# Reshaping a nanobody against a VapC9 PIN-like protein

The target, a VapC9 PIN-like domain-containing protein from Candidatus Micrarchaeota: MLEAVLDTNFLMLAHQFHVDIFGELRELLGGYKAVTCEGVIRELQRLSLEKGDDSAAARYALKMLKMREVEVKSNAGEVDEWILEYCAKKGAVACTVDKELVEKLKKEGVRVVVLRGKSRLQLA

The starting binder, a 113-residue nanobody: QVQLVESGGGLVQPGRSLRLSCAASGYDVDLFWNAWYRQAPGKQRELVASIDFLGKLNYADSVKGRFTISRDNGKNTVYLQMNSLKPEDTAVYYCNVVEEEYWGQGTQVTVSS

This is the structural model for those sequences.
């Protein structure tokens, strides 16, 4: 089954821009399995304890991950490097809004889902 | 802000049970790694039990089979059920979230004849 790997800032889009990221991913990809890694969970947890708008978005993202039963994989090393390696090796789609990471992923031939116009997801 | 308040400690005889509670505020206990540590006089603080984001449990070998960590999301509280207590379990018990970053004040457990 096609896997979609979810990055921290991508998960926060649901609250920040009122986007149904899982519904939008289904429209773009059809059948897919959402996955993330322990490093993303830790980043969201840290953000959820900070003050400001990011805190609410991170808390919402954590709740979505539990409610949707997103698979959480162990990662060695940094989150961005794990996403790059995992997606390239497994043929997974990467879901991120980090422009630098998007460029690295495209160089490796990985399909990337990004946010367009603060309202919709699309393949980059 | 994150606040953690332990309770339930006391003086008990060997073989008896205690339940420690950690009332949490400022975060949801089921969204984080939660842990109990203990520190005996003259010793370093040691991990006793933990429960992670996914509900995975971990226990120190010295308490396995006797202690159980759990959480109640409705009360936003983390528990440590301590059965078959031994004198070597005597310590101040602390609850913790975010790996050594946020701590409660501690609750004393004394196991003595």

Residues are numbered sequentially along each chain, not by an antibody scheme. The target site was mostly helical, with Glu38, Ile41, Arg42, Gln45, Arg46, Ser48 and Leu49 in one stretch and Arg59, Leu62, Lys63, Leu65 and Lys66 in another. Glu50 lay in a loop and Val72 on a strand.

In the starting binder, Leu31 and Phe32 of CDR1 and Phe53 and Leu54 of CDR2 covered the nonpolar parts of this surface, while Asp28 formed salt bridges with target Arg59 and Lys63. All structures and binding effects here came from computation, not from measurement. Each step was compared with the parent sequence, the best design up to that point.

## 1. V98N

V98N was predicted to make the binder more potent than the parent sequence. In CDR3, Val98 had only grazed target Leu49, whereas Asn98 formed a hydrogen bond with target Gln45. Both side chains end in amides that can donate and accept hydrogen bonds, which probably explains the gain. Although binder Asp28 lost its salt bridge to target Lys63, the variant became the parent sequence.

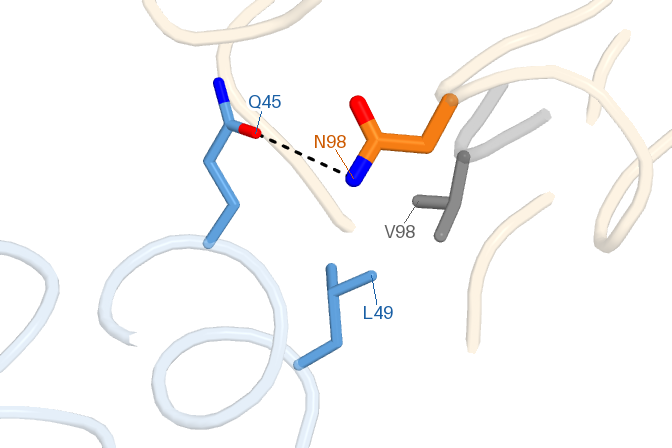
V98N near target Gln45 and Leu49, with the old side chain gray, the new one orange and target residues blue. Dashes in these pictures mark polar contacts in a single prediction; the text counts only contacts that most of the models share.

## 2. D30K/L31Y

In the D30K/L31Y variant, predicted recognition of the target was far poorer, and no reliable pose emerged. In CDR1, Asp30 had made a backbone hydrogen bond to target Lys66. Leu31 had made one to target Gln45 while resting against Leu62 and Lys63. A lysine could be repelled by this positive patch, and a tyrosine could crowd it. Neither swap was kept.

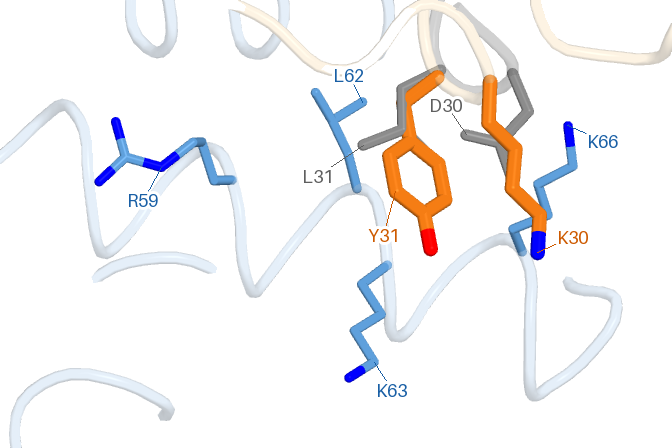
L31Y and D30K with target Arg59, Leu62, Lys63 and Lys66.

## 3. D28K/F53V/N98Q

The modelled interaction of D28K/F53V/N98Q lost much of the parent sequence's strength, leaving no dependable pose. Binder Asp28 had paired with target Arg59, so lysine put like charges where opposite ones had been. Valine offered less surface than binder Phe53 had spread over target Ile41, Leu62, Leu65 and Lys66, and Gln98 lengthened the side chain that had bonded to target Gln45. Any of these could have hurt.

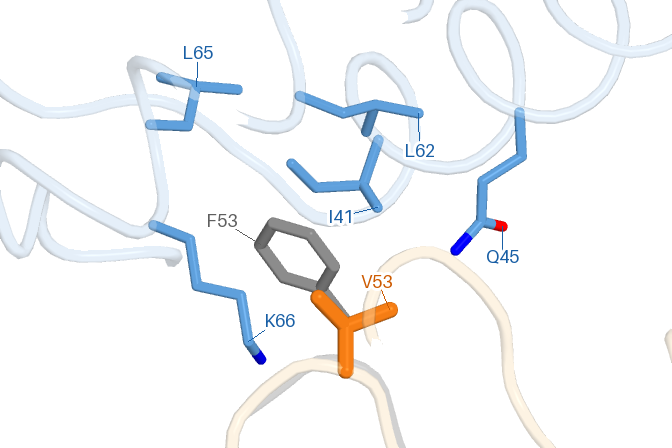
F53V laid onto the earlier design's pose, with target Ile41, Gln45, Leu62, Leu65 and Lys66.

## 4. D28F/F32E/F53Q

With D28F/F32E/F53Q, the binder's predicted affinity fell steeply, and it could not be placed with confidence. Phe28 had no charge to offer target Arg59. Meanwhile, polar side chains replaced two binder rings, Phe32 against target Gln45 and Leu49, and Phe53 on the patch around target Leu62. Burying polar groups without partners is costly, which may have contributed.

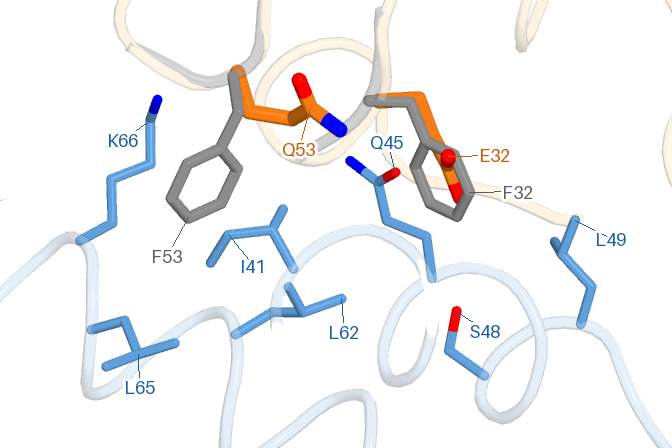
F53Q and F32E laid onto the earlier design's pose, with target residues including Ile41, Gln45, Leu49 and Leu62.

## 5. L31P/F32Y/L54Y

The computed outcome of L31P/F32Y/L54Y was strongly negative for binding, with no trustworthy pose. Proline restricts the backbone and lacks an amide hydrogen, so it may have disturbed the backbone bond that binder Leu31 had made to target Gln45. The tyrosines added a hydroxyl at binder position 32, near target Leu49, and bulk at position 54, near target Val72. Their separate effects could not be read from this step.

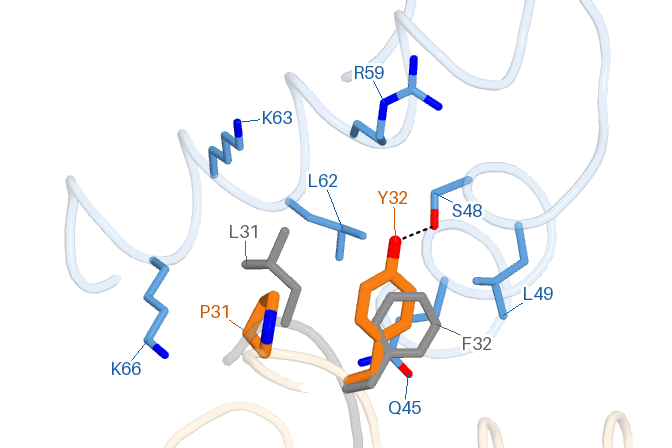
F32Y and L31P with target residues including Gln45, Ser48, Leu49 and Leu62.

## 6. F32Y/L54V

Relative to the parent sequence, F32Y/L54V made the nanobody a better predicted binder. Its Tyr32 retained the ring contacts with target Gln45 and Leu49, reached Leu62, and hydrogen-bonded to Ser48. Binder Val54 touched target Val72 as leucine had. Elsewhere, binder Tyr27 met target Leu49, Leu31 settled against Lys66, and Asp28 recovered its bridge to Lys63.

The added hydroxyl was a plausible source of the gain, though the swaps were not separated. Both were carried forward, and F32Y alone now seemed an unlikely cause of the loss in step 5.

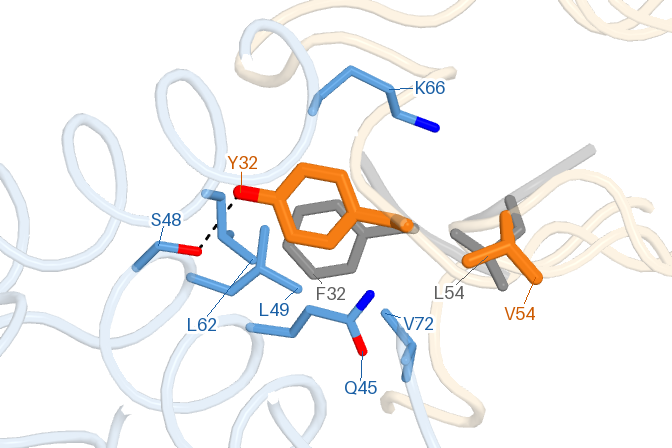
F32Y and L54V with target Gln45, Ser48, Leu49, Leu62, Lys66 and Val72.

## 7. G26D/E99Y/E101M

G26D/E99Y/E101M was expected to render the binder more potent than the parent sequence. Neither CDR3 glutamate had made a lasting contact. Now binder Tyr99 lay against target Arg42, Met101 against Leu49 and Glu50, and Tyr102 against Leu49. Aromatic rings pack well on arginine, and flexible methionine adapts to nonpolar surfaces. In CDR1, position 26 had no stable contact before or after.

The added packing apparently outweighed the loss of binder Asn98's bond to target Gln45 and Asp28's bridge to Lys63. All three swaps entered the parent sequence.

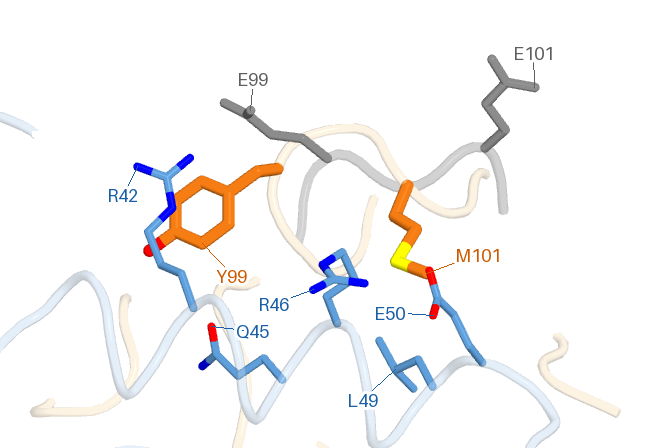
E101M and E99Y with target Arg42, Gln45, Arg46, Leu49 and Glu50.

## 8. L31Y/F53N/Y99G

For L31Y/F53N/Y99G, modelled recognition was much poorer, and no convincing pose was found. Binder Phe53 had by now spanned target Ile41, Leu62, Leu65, Lys66 and Val72, a surface that small, polar asparagine seemed ill suited to cover. Gly99 removed the ring that had rested on target Arg42, and Tyr31 again put bulk where leucine had fitted. The parent sequence stayed.

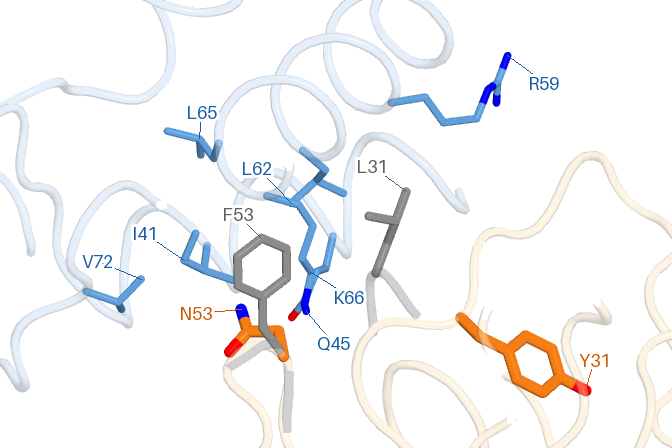
F53N and L31Y laid onto the earlier design's pose, with target residues including Ile41, Leu62, Leu65 and Lys66.

## 9. Y32F/F53G

The Y32F/F53G interaction was predicted to be far weaker than the parent sequence's, and its pose was unresolved. Binder position 32 gave up the hydroxyl that had bonded to target Ser48, and position 53 gave up its whole side chain. Since Phe32 had supported a pose in the starting design, stripping the ring from the patch around target Leu62 was the likelier cause.

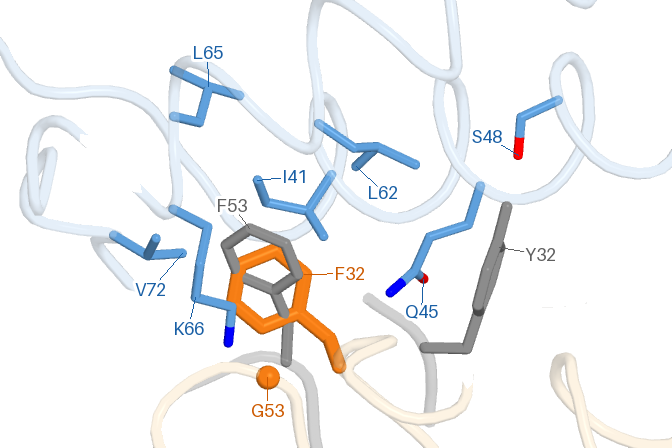
Y32F and F53G laid onto the earlier design's pose, with target residues including Ile41, Ser48, Leu62 and Val72.

## 10. Y32F/N98I/Y99G

Where Y32F/N98I/Y99G was made, computed affinity dropped sharply. Binder Phe32 held on to target Gln45 and Leu49 but lost Ser48 and Leu62. Ile98 touched target Leu49 as asparagine had, while Gly99 left Arg42. The losses spread, as binder Phe53 parted from target Leu65, Met101 parted from Leu49, and Tyr102 lost its hydrogen bond to the Leu49 backbone. A restored bridge from binder Asp28 to target Lys63 did not compensate.

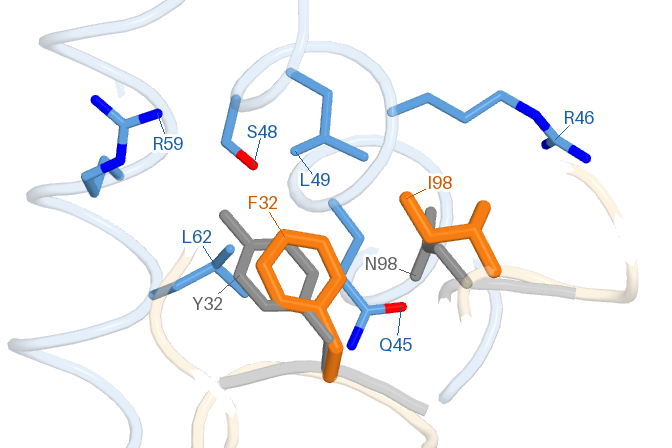
Y32F and N98I with target Gln45, Arg46, Ser48, Leu49, Arg59 and Leu62.

## 11. Y32F/V54L/Y99N

Against the parent sequence, Y32F/V54L/Y99N was computed to be very unfavorable for binding. Binder Phe32 again lacked contact with target Ser48 and Leu62, and Asn99 failed to hold Arg42. Leu54 still reached target Val72, but binder Phe53 no longer did, and Tyr27 left target Leu49. Charge pairing looked better, with binder Asp28 bridging to target Lys63 and Asp52 away from like-charged Glu38. The two tyrosines probably mattered more.

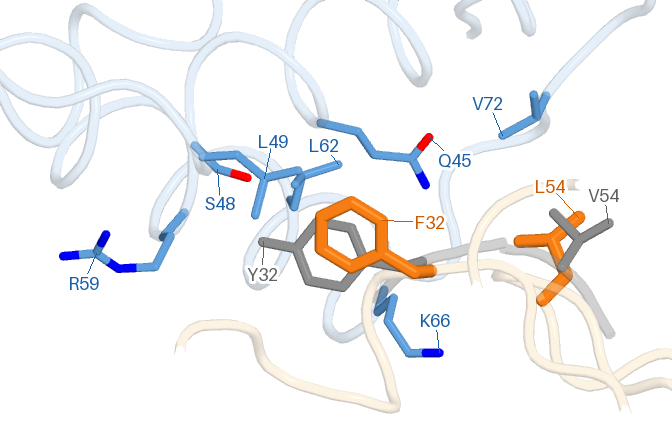
Y32F and V54L with target residues including Ser48, Leu49, Leu62 and Val72.

## 12. D28E/F53T

D28E/F53T made the nanobody a far poorer predicted binder than the parent sequence. Its longer Glu28 formed a salt bridge with target Lys63, which aspartate had only brushed, and Asp26 gained a backbone hydrogen bond to target Arg59. However, Thr53 merely skimmed target Gln45 and Lys66, giving up phenylalanine's broad packing and its backbone bond to Lys66. Binder Leu31 also lost target Lys66, and Val54 lost Val72. New polar contacts seemed unable to replace that nonpolar cover.

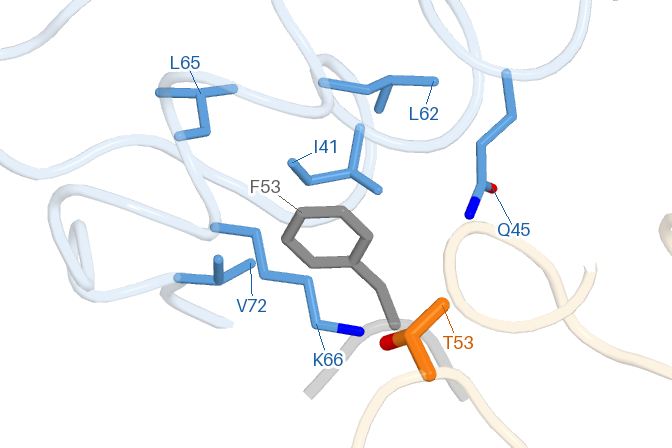
F53T with target Ile41, Gln45, Leu62, Leu65, Lys66 and Val72.

## 13. Y32L

Y32L was predicted to leave the binder less potent than the parent sequence. Leucine preserved the packing on target Gln45 and Leu49 but neither reached Leu62 nor bonded to Ser48. Binder Tyr27 took over a hydrogen bond to Ser48 and touched target Arg59, while Phe53 lost target Val72. This lone swap showed that tyrosine was preferred to leucine here, presumably for its reach and hydroxyl, so Tyr32 stayed.

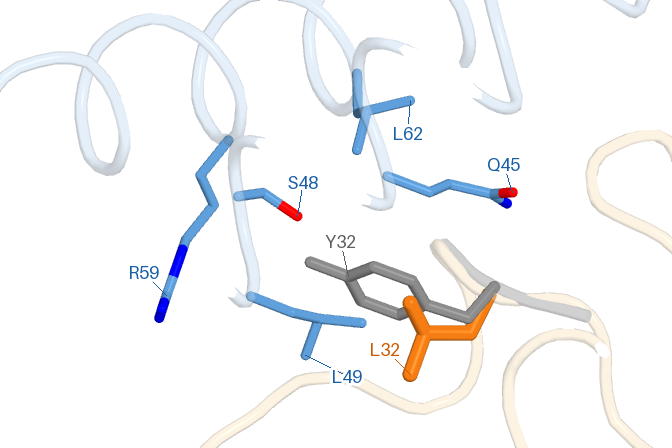
Y32L with target Gln45, Ser48, Leu49, Arg59 and Leu62.

## 14. D28W/N98K/Y99S

In the D28W/N98K/Y99S variant, expected recognition was far poorer, with no credible pose. Bulky tryptophan replaced a binder aspartate at the edge of target Lys63. Lys98, replacing an asparagine that had lain on target Leu49, brought positive charge toward a helix carrying Arg42 and Arg46. Ser99 lacked the ring that had covered Arg42. Crowding, repulsion and lost packing were all possible causes.

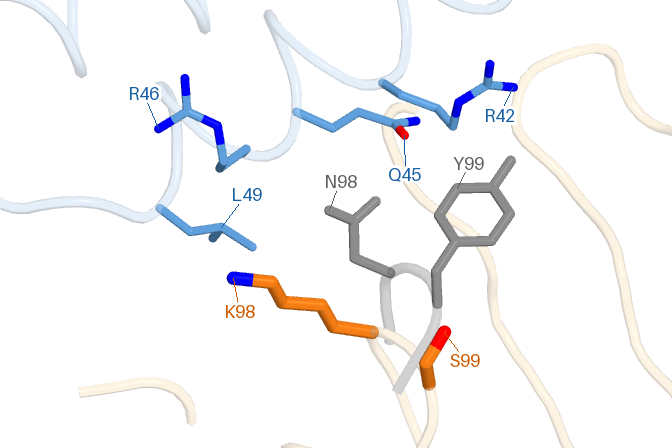
N98K and Y99S with target Arg42, Gln45, Arg46 and Leu49.

## 15. D28S/L31I/N98S

The predicted interaction of D28S/L31I/N98S lost considerable strength against the parent sequence. Binder Ile31 kept the backbone bond to target Gln45 and the contact with Leu62, but lost Lys63 and Lys66. Isoleucine branches closer to the backbone than leucine, which may have spoiled the fit. Binder Ser28 found no regular partner, and Ser98 only grazed target Gln45, Arg46 and Leu49, so the loss could have been shared.

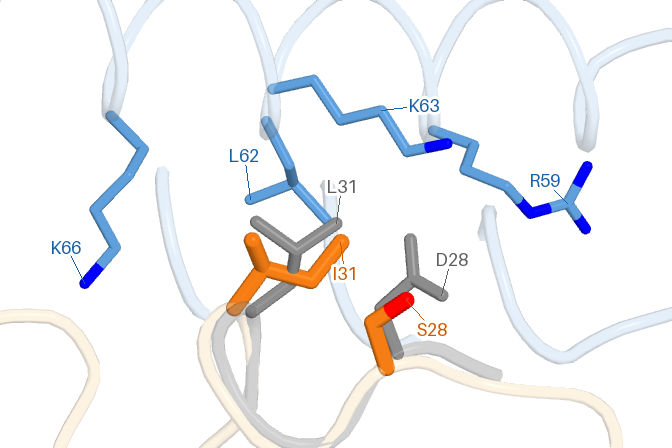
L31I and D28S with target Arg59, Leu62, Lys63 and Lys66.

## 16. Y27V/Y99I

With Y27V/Y99I, modelled affinity slipped a long way. Binder Tyr27 had lain on target Leu49 and Tyr99 on Arg42, and neither replacement held a contact. Binder Leu31 also lost target Lys66, and Tyr32 lost Leu62. Nonpolar character alone seemed insufficient, perhaps because these shorter, branched side chains lacked a ring's reach and flat face.

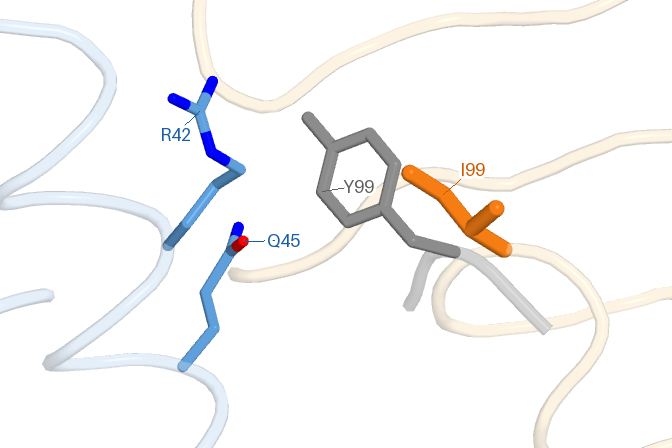
Y99I with target Arg42 and Gln45.

## 17. L31R/Y32W

Compared with the parent sequence, L31R/Y32W was computed to be heavily negative for binding, and no secure pose was obtained. Binder Arg31 put positive charge where leucine had packed on target Leu62, Lys63 and Lys66. Trp32 was larger than tyrosine and lacked the hydroxyl that had met target Ser48. Repulsion, crowding or both may have been responsible, and the swaps were dropped.

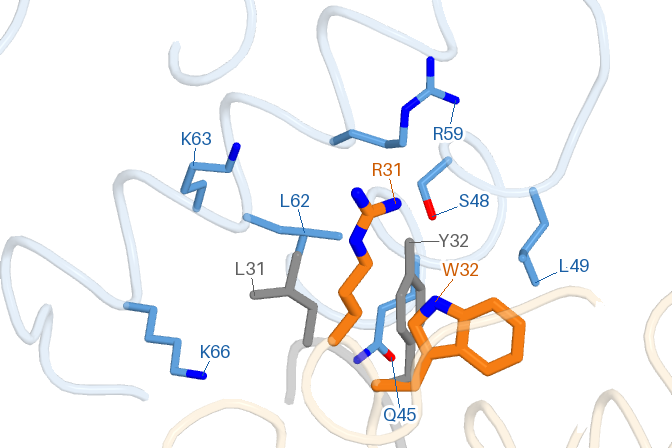
Y32W and L31R with target residues including Ser48, Leu49, Leu62, Lys63 and Lys66.

## What this target wants from a binder

The best design came from step 7 and carried G26D/F32Y/L54V/V98N/E99Y/E101M. It had a confidently modelled interface and was predicted to bind far better than the starting nanobody.

Its sequence: QVQLVESGGGLVQPGRSLRLSCAASDYDVDLYWNAWYRQAPGKQRELVASIDFVGKLNYADSVKGRFTISRDNGKNTVYLQMNSLKPEDTAVYYCNVNYEMYWGQGTQVTVSS

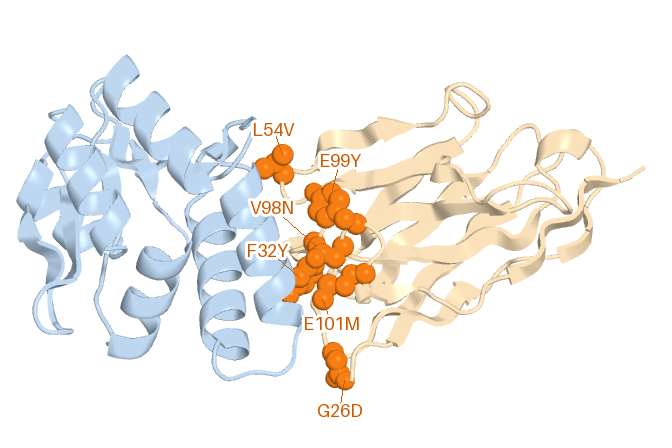
The final complex, with the target pale blue, the binder pale orange and side chains that differ from the start as orange spheres.

The predictions favored a core of binder Leu31, Tyr32 and Phe53. Position 31 suited leucine, fitted against target Leu62, Lys63 and Lys66. Position 32 suited a ring with a hydroxyl, covering target Gln45, Leu49 and Leu62 while bonding to Ser48. Position 53 suited a large nonpolar ring spanning target Ile41, Leu62, Leu65, Lys66 and Val72. Every variant altering 31 or 53 fared far worse, though always with other swaps present.

Around that core, the models favored binder Tyr99 on target Arg42, Val54 on Val72, and Tyr27, Asn98, Met101 and Tyr102 around Leu49. Backbone hydrogen bonds from binder positions 30 and 53 to target Lys66, and from 31 to Gln45, completed the fit.

The predictions argued against shrinking the binder's contacting rings, crowding positions 31 and 32, or bringing positive charge toward the target's lysines and arginines. The salt bridge to target Lys63 came and went in better and worse designs alike, so they gave no support to trading packing for it.